# Editing a nanobody against an archaeal acylphosphatase

The target is an acylphosphatase from Archaea.

Target sequence: MKKSIRVYITGNIQGIYFRSFIKENSERYNVKGFVRNLEDGRVEVFLEGNSEDVNKMIEVCKIGPKNAQVRDVQTKQEKFQDFKNFKVLHI

Starting nanobody, numbered sequentially: QVQLQESGGGLVQPGSSLRLSCAASGFTFDKAIMHWVRQAPGKGPEWVSIISRDGGLTNYATSVKGRFSISRDNPSKTLYLQMNSLRPEDSAVYYCARSSPFLSIRFGTGIGFDYRGQGTQVTVSS

The two are predicted to dock like this:
Amino acid sequence: MKKSIRVYITGNIQGIYFRSFIKENSERYNVKGFVRNLEDGRVEVFLEGNSEDVNKMIEVCKIGPKNAQVRDVQTKQEKFQDFKNFKVLHI
Amino acid sequence: QVQLQESGGGLVQPGSSLRLSCAASGFTFDKAIMHWVRQAPGKGPEWVSIISRDGGLTNYATSVKGRFSISRDNPSKTLYLQMNSLRPEDSAVYYCARSSPFLSIRFGTGIGFDYRGQGTQVTVSS
Repeated sequence: MKKSIRVYITGNIQGIYFRSFIKENSERYNVKGFVRNLEDGRVEVFLEGNSEDVNKMIEVCKIGPKNAQVRDVQTKQEKFQDFKNFKVLHI
Repeated sequence: QVQLQESGGGLVQPGSSLRLSCAASGFTFDKAIMHWVRQAPGKGPEWVSIISRDGGLTNYATSVKGRFSISRDNPSKTLYLQMNSLRPEDSAVYYCARSSPFLSIRFGTGIGFDYRGQGTQVTVSS
């Protein structure tokens, strides 16, 4: 079963390595969507794929890479968007 | 009913090692992200470490990186914290904690967990 989840992450998480960490794992688990920094300091991740693969990616977001400190993760279920790949967005 | 029971604490000298254990029951352990949290007298809780459901991903507070190692044994429903090169500032009650299983949660402290045990005391003094 496919699902689409929007994730907002707060913490010491800005910078290219956090977004690259998310992208690398999304490709590993075949999850589509995007990751971007928000102006308020949060990171937004959109995750779309098989339910268990998306759950693995939410776990990745909660843990973060070793150079980051994740303080808060909020999720929202979304309608299927049919993303074809996973992108790091810059604006 | 969810139960978490920590053990393995004690009084040790600086530079010593201790291994903490946490026995879990009342929930599906291998589907839970787990944490270690500590609290020193007169201070608020301090997050220490997190581990993924299968143990493949871990992270640590900067104060313990390189000295502490989190692990789990899912068949025995047990969480561990190996603490090396202990310092007096590591003295605290240590708790294991379950991360919230919800998809949409608010973490009051930036890491969401919904249960913790009674704790085990670690005291590091000369």

All structures and binding effects here are computed rather than measured, so they may be mistaken.

## 1. Asparagine 59 to glutamate

Changing the binder's asparagine 59 to glutamate is predicted to weaken affinity sharply against the starting design, our first reference. Asn59, in CDR2, hydrogen-bonds to the backbone of target Ile63, Pro65 and Ala68. The variant has no reliable pose, perhaps because glutamate's side chain cannot donate hydrogen bonds.

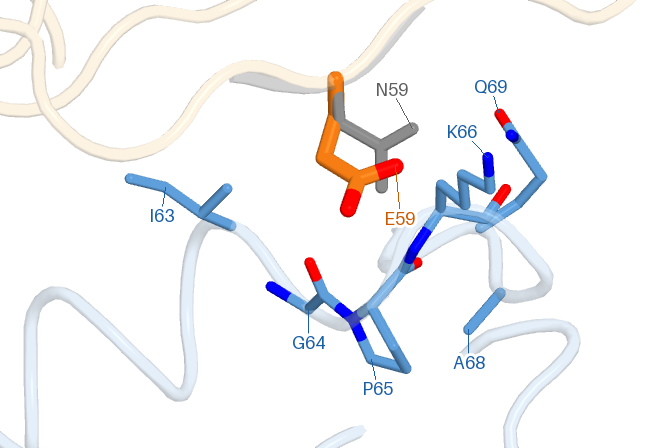
Asparagine 59 (gray) to glutamate (orange), overlaid on the reference pose, with target residues including Ile63, Pro65 and Ala68 in blue. Each close-up shows one of several predicted models, with close polar atoms joined by dashes; the text counts only contacts that most of the models share.

## 2. Serine 52 to lysine

The serine 52 to lysine mutant is expected to bind far less avidly than the reference. The binder's small Ser52, in CDR2, rests against target Glu59. With lysine the binder cannot be placed confidently, suggesting that a long side chain does not fit, even with a complementary charge.

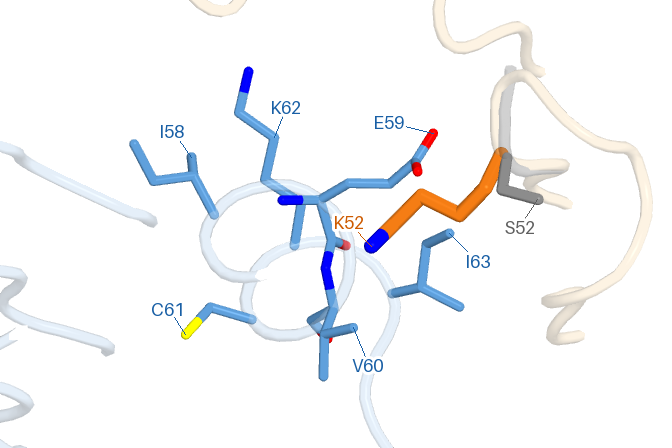
Serine 52 to lysine, overlaid on the reference pose, with target Glu59 and Ile63.

## 3. Arginine 106 to serine

Arginine 106 to serine is predicted to be strongly favorable for binding, and becomes the reference. In CDR3, Arg106 only grazes target Asp72 and Gln74, whereas serine hydrogen-bonds to Asp72. Binder Phe102 also gains contact with target Asn55, and binder Ile105 with target Val73. The shorter side chain may let the loop settle against the target's strand.

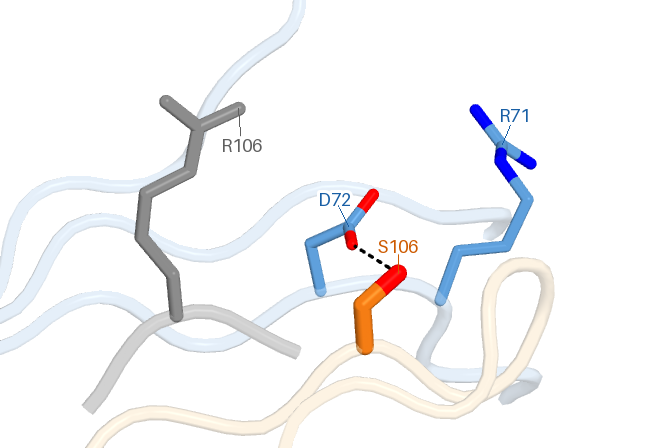
Arginine 106 to serine, the earlier binder overlaid on the new pose, with target Arg71 and Asp72.

## 4. Phenylalanine 102 to aspartate

Changing phenylalanine 102 to aspartate improves predicted affinity, and the edit is carried forward. This CDR3 position trades packing against target Asn55 for a backbone hydrogen bond to target Thr75, while binder Pro101 gains one to target Lys62. A small acidic residue may suit these polar surroundings better than an aromatic ring.

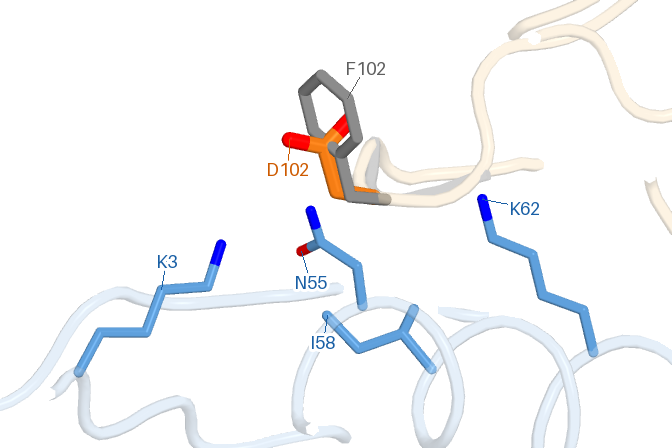
Phenylalanine 102 to aspartate, with target Lys3, Asn55, Ile58 and Lys62.

## 5. Serine 106 to glycine

The serine 106 to glycine mutant is modelled as binding much less tightly than the reference. The bond to target Asp72 disappears, leaving a faint contact with Thr75. Binder Pro101 and Leu103 also lose their backbone bonds to target Lys62, as does binder Asp102 to Thr75. Serine apparently helps hold the whole loop in place.

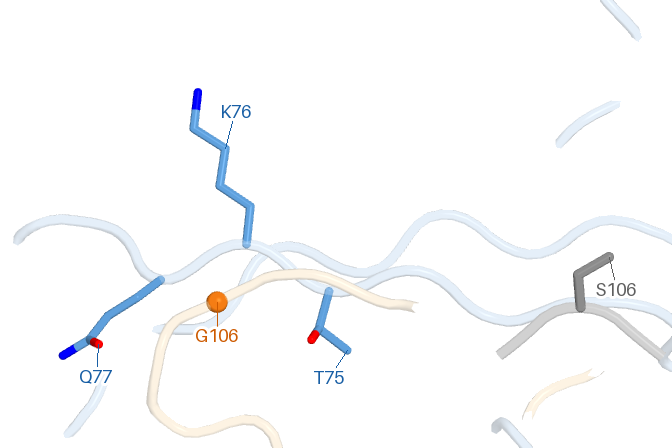
Serine 106 to glycine, the earlier binder overlaid on the new pose, with target Thr75, Lys76 and Gln77.

## 6. Arginine 53 to glutamate

Arginine 53 to glutamate is computed to be highly unfavorable. Arg53, in CDR2, forms salt bridges with Glu52 and Glu59 on a target helix, and also packs against Glu59 and makes a backbone hydrogen bond to it. No trustworthy pose emerges for the variant, plausibly because the acids repel each other.

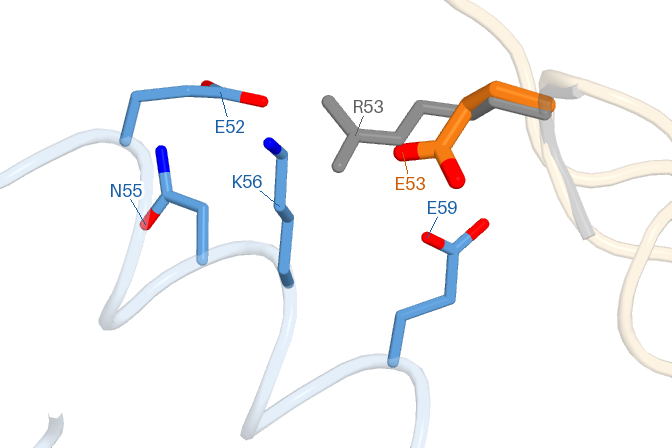
Arginine 53 to glutamate, overlaid on the reference pose, with target Glu52 and Glu59.

## 7. Arginine 53 to aspartate

Changing arginine 53 to aspartate greatly weakens predicted affinity. Binder Asp53 and Asp54 both form salt bridges with target Lys56, but arginine's bridges are gone and Asp53 lies against the like-charged target Glu59. The new pairings seem unable to offset that cost.

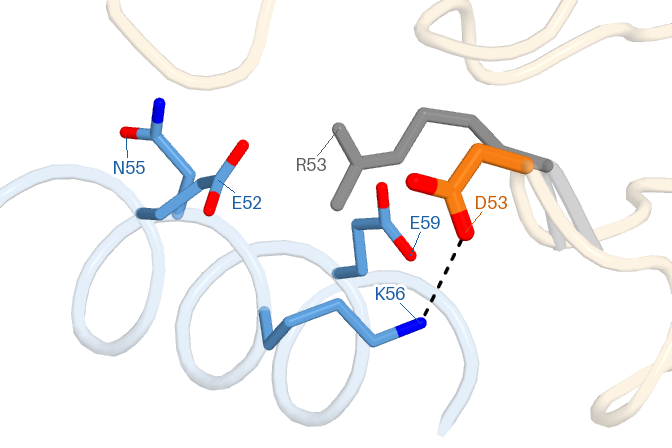
Arginine 53 to aspartate, with target Glu52, Lys56 and Glu59.

## 8. Proline 101 to alanine

The proline 101 to alanine mutant is expected to bind less avidly than the reference. Alanine keeps the backbone bond to target Lys62, and binder Ser104 even gains a hydrogen bond and packing with target Gln74. The contacts do not explain the loss, though proline's rigidity may help shape CDR3.

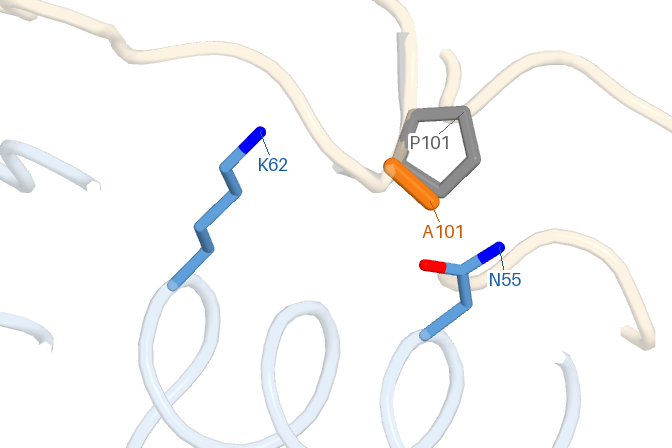
Proline 101 to alanine, with target Asn55 and Lys62.

## 9. Glycine 108 to threonine

Glycine 108 to threonine is favorable for predicted binding and joins the reference. Gly108, in CDR3, hardly reaches target Arg71, while threonine packs against it. The branched side chain probably adds useful contact surface and may also stiffen the loop.

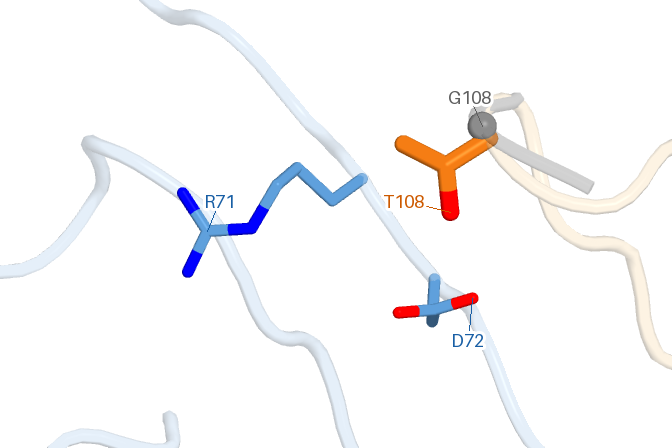
Glycine 108 to threonine, with target Arg71 and Asp72.

## 10. Serine 104 to tyrosine

Changing serine 104 to tyrosine sharply lowers computed affinity. Ser104, in CDR3, hydrogen-bonds to the backbone of target Thr75. Tyrosine instead bonds to target Asp72 and lies along Asp72, Val73 and Gln74. The broader contact appears to be a poor substitute for serine's short link to the backbone.

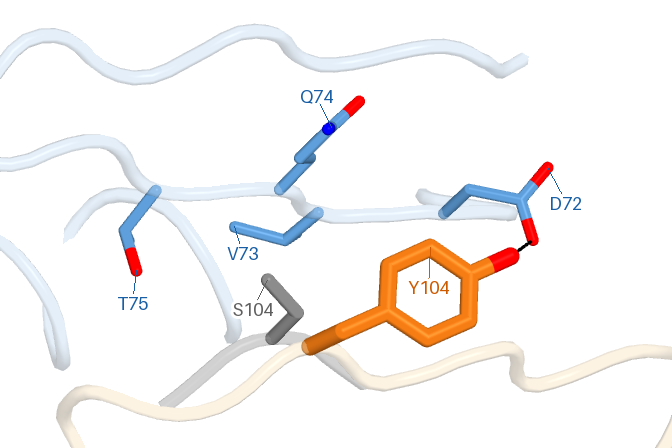
Serine 104 to tyrosine, with target Asp72 through Thr75.

## 11. Serine 52 to tyrosine

The serine 52 to tyrosine mutant is predicted to bind far more weakly than the reference, where Ser52 now only brushes target Glu59 and Ile63. Tyrosine hydrogen-bonds to target Tyr29 and presses against Glu59, Val60 and Ile63. However, binder Arg53 loses its backbone bond and packing with Glu59, suggesting that the ring crowds its neighbor out of position.

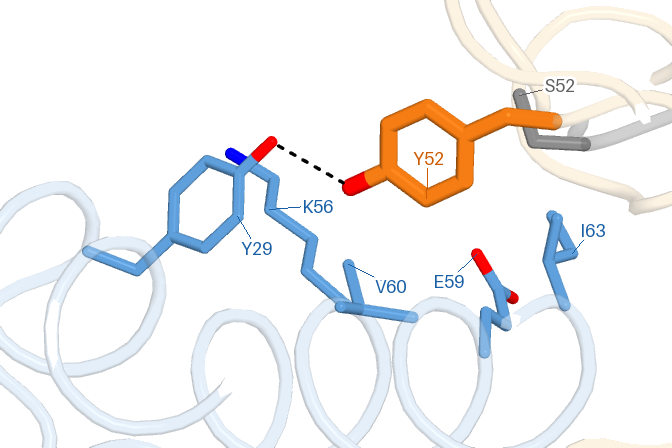
Serine 52 to tyrosine, with target Tyr29, Glu59, Val60 and Ile63.

## 12. Proline 101 to glutamate

Proline 101 to glutamate is modelled as strongly unfavorable for binding. Glutamate contacts target Asn55 but loses proline's backbone bond to target Lys62. A long, flexible residue may let this part of CDR3 shift.

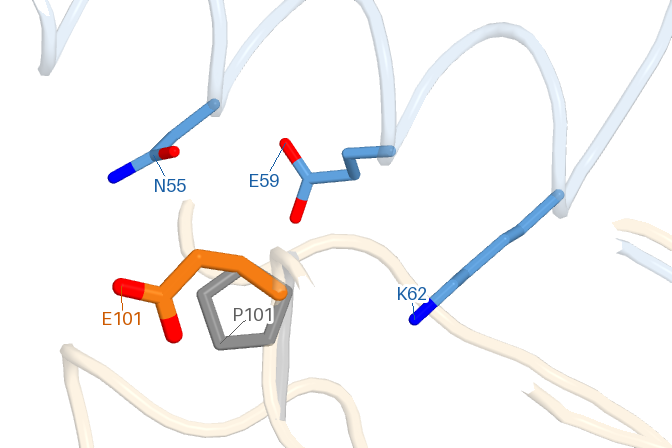
Proline 101 to glutamate, with target Asn55, Glu59 and Lys62.

## 13. Serine 52 to arginine

Changing serine 52 to arginine weakens predicted affinity. Where serine makes only light contact, arginine bonds to target Tyr29 and packs against Glu59 and Ile63. Binder Leu57 also gains contact with target Phe21, and binder Pro101 with target Glu59. These gains leave the decline unexplained, although every larger residue tried here fares worse, which points to limited room.

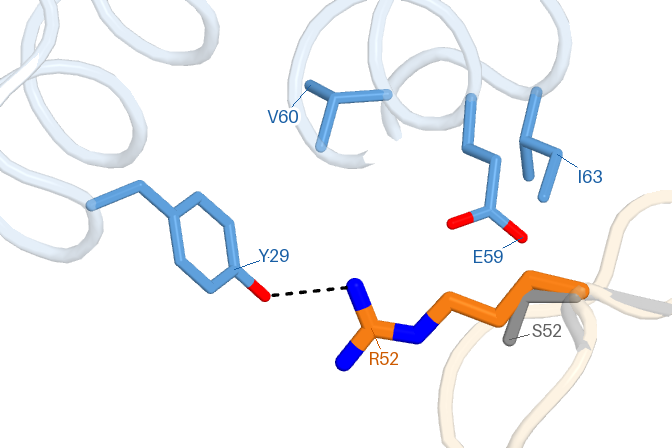
Serine 52 to arginine, with target Tyr29, Glu59 and Ile63.

## 14. Leucine 57 to valine

The leucine 57 to valine mutant is expected to bind less tightly than the reference. Leu57, in CDR2, covers target Val60 and Ile63, whereas valine touches only Ile63. It is probably too short to span this hydrophobic patch.

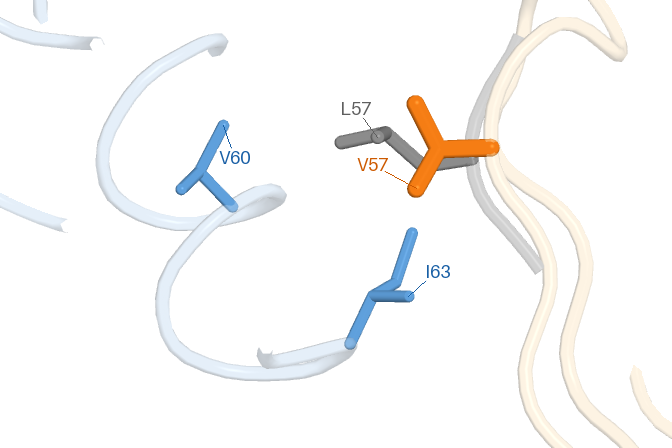
Leucine 57 to valine, with target Val60 and Ile63.

## 15. Proline 101 to glutamine

Proline 101 to glutamine is predicted to be very unfavorable. Like glutamate, glutamine rests on target Asn55 and gives up the backbone bond to target Lys62. Because it is neutral, the shared loss more likely reflects loop geometry than charge.

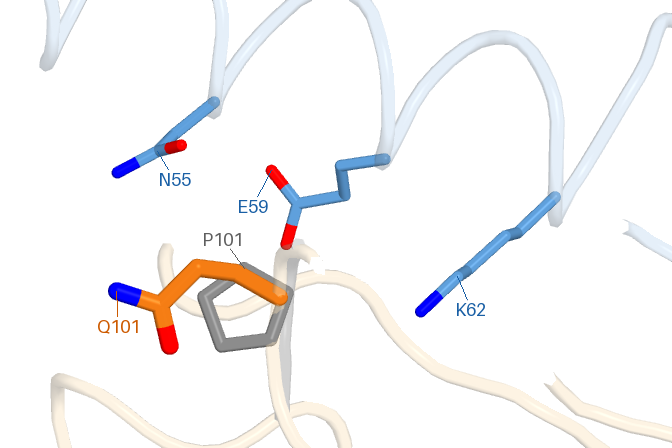
Proline 101 to glutamine, with target Asn55, Glu59 and Lys62.

## 16. Arginine 53 to asparagine

Changing arginine 53 to asparagine reduces computed affinity. Asparagine keeps the backbone bond and packing with target Glu59 and hydrogen-bonds to target Lys56, but arginine's salt bridges vanish. Binder Asp54 pairs with Lys56, and binder Ile50 and Pro101 gain packing with target Lys62 and Asn55, respectively. The penalty is milder than with either acid, consistent with charge mattering here.

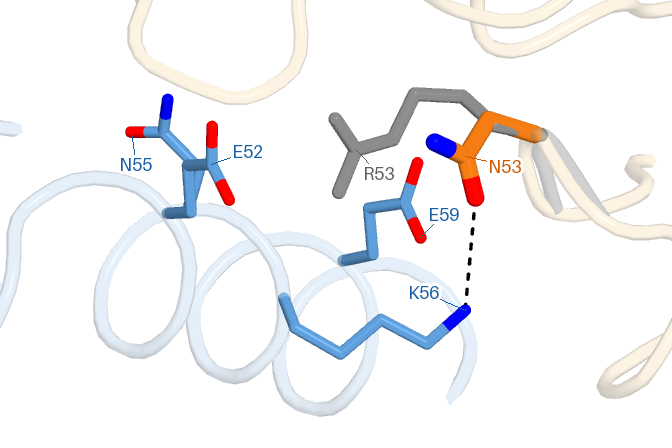
Arginine 53 to asparagine, with target Glu52, Lys56 and Glu59.

## What this target wants

The best design carries arginine 106 to serine, phenylalanine 102 to aspartate and glycine 108 to threonine. It ranks far above the start, with a confidently predicted interface.

Final sequence: QVQLQESGGGLVQPGSSLRLSCAASGFTFDKAIMHWVRQAPGKGPEWVSIISRDGGLTNYATSVKGRFSISRDNPSKTLYLQMNSLRPEDSAVYYCARSSPDLSISFTTGIGFDYRGQGTQVTVSS

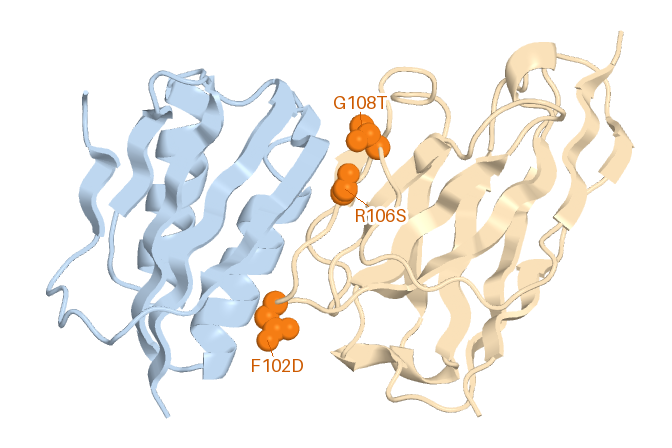
The final complex, with the target pale blue, the binder pale orange and the side chains that differ from the start as orange spheres.

In CDR2, the predictions favor a positive Arg53 facing target Glu52 and Glu59, with a small Ser52 beside it. They also prefer Leu57, long enough to cover target Val60 and Ile63, and Asn59, which can donate hydrogen bonds to the target's backbone.

In CDR3, they favor a rigid Pro101 and compact polar residues. Asp102 forms a salt bridge with target Lys3 in the final model, Ser104 and Ser106 bond to target Thr75 and Asp72, and Thr108 rests on target Arg71. Binder Ile105 and Phe107 pair backbone to backbone with target Val73 and Arg71, though no edit tests them.

The predictions argue against acids at binder positions 53 and 59, bulk at 52, 104 and 106, glycine at 106, and replacing Pro101. Extra contacts are no guarantee of better predicted binding, especially when they displace a salt bridge or a backbone hydrogen bond.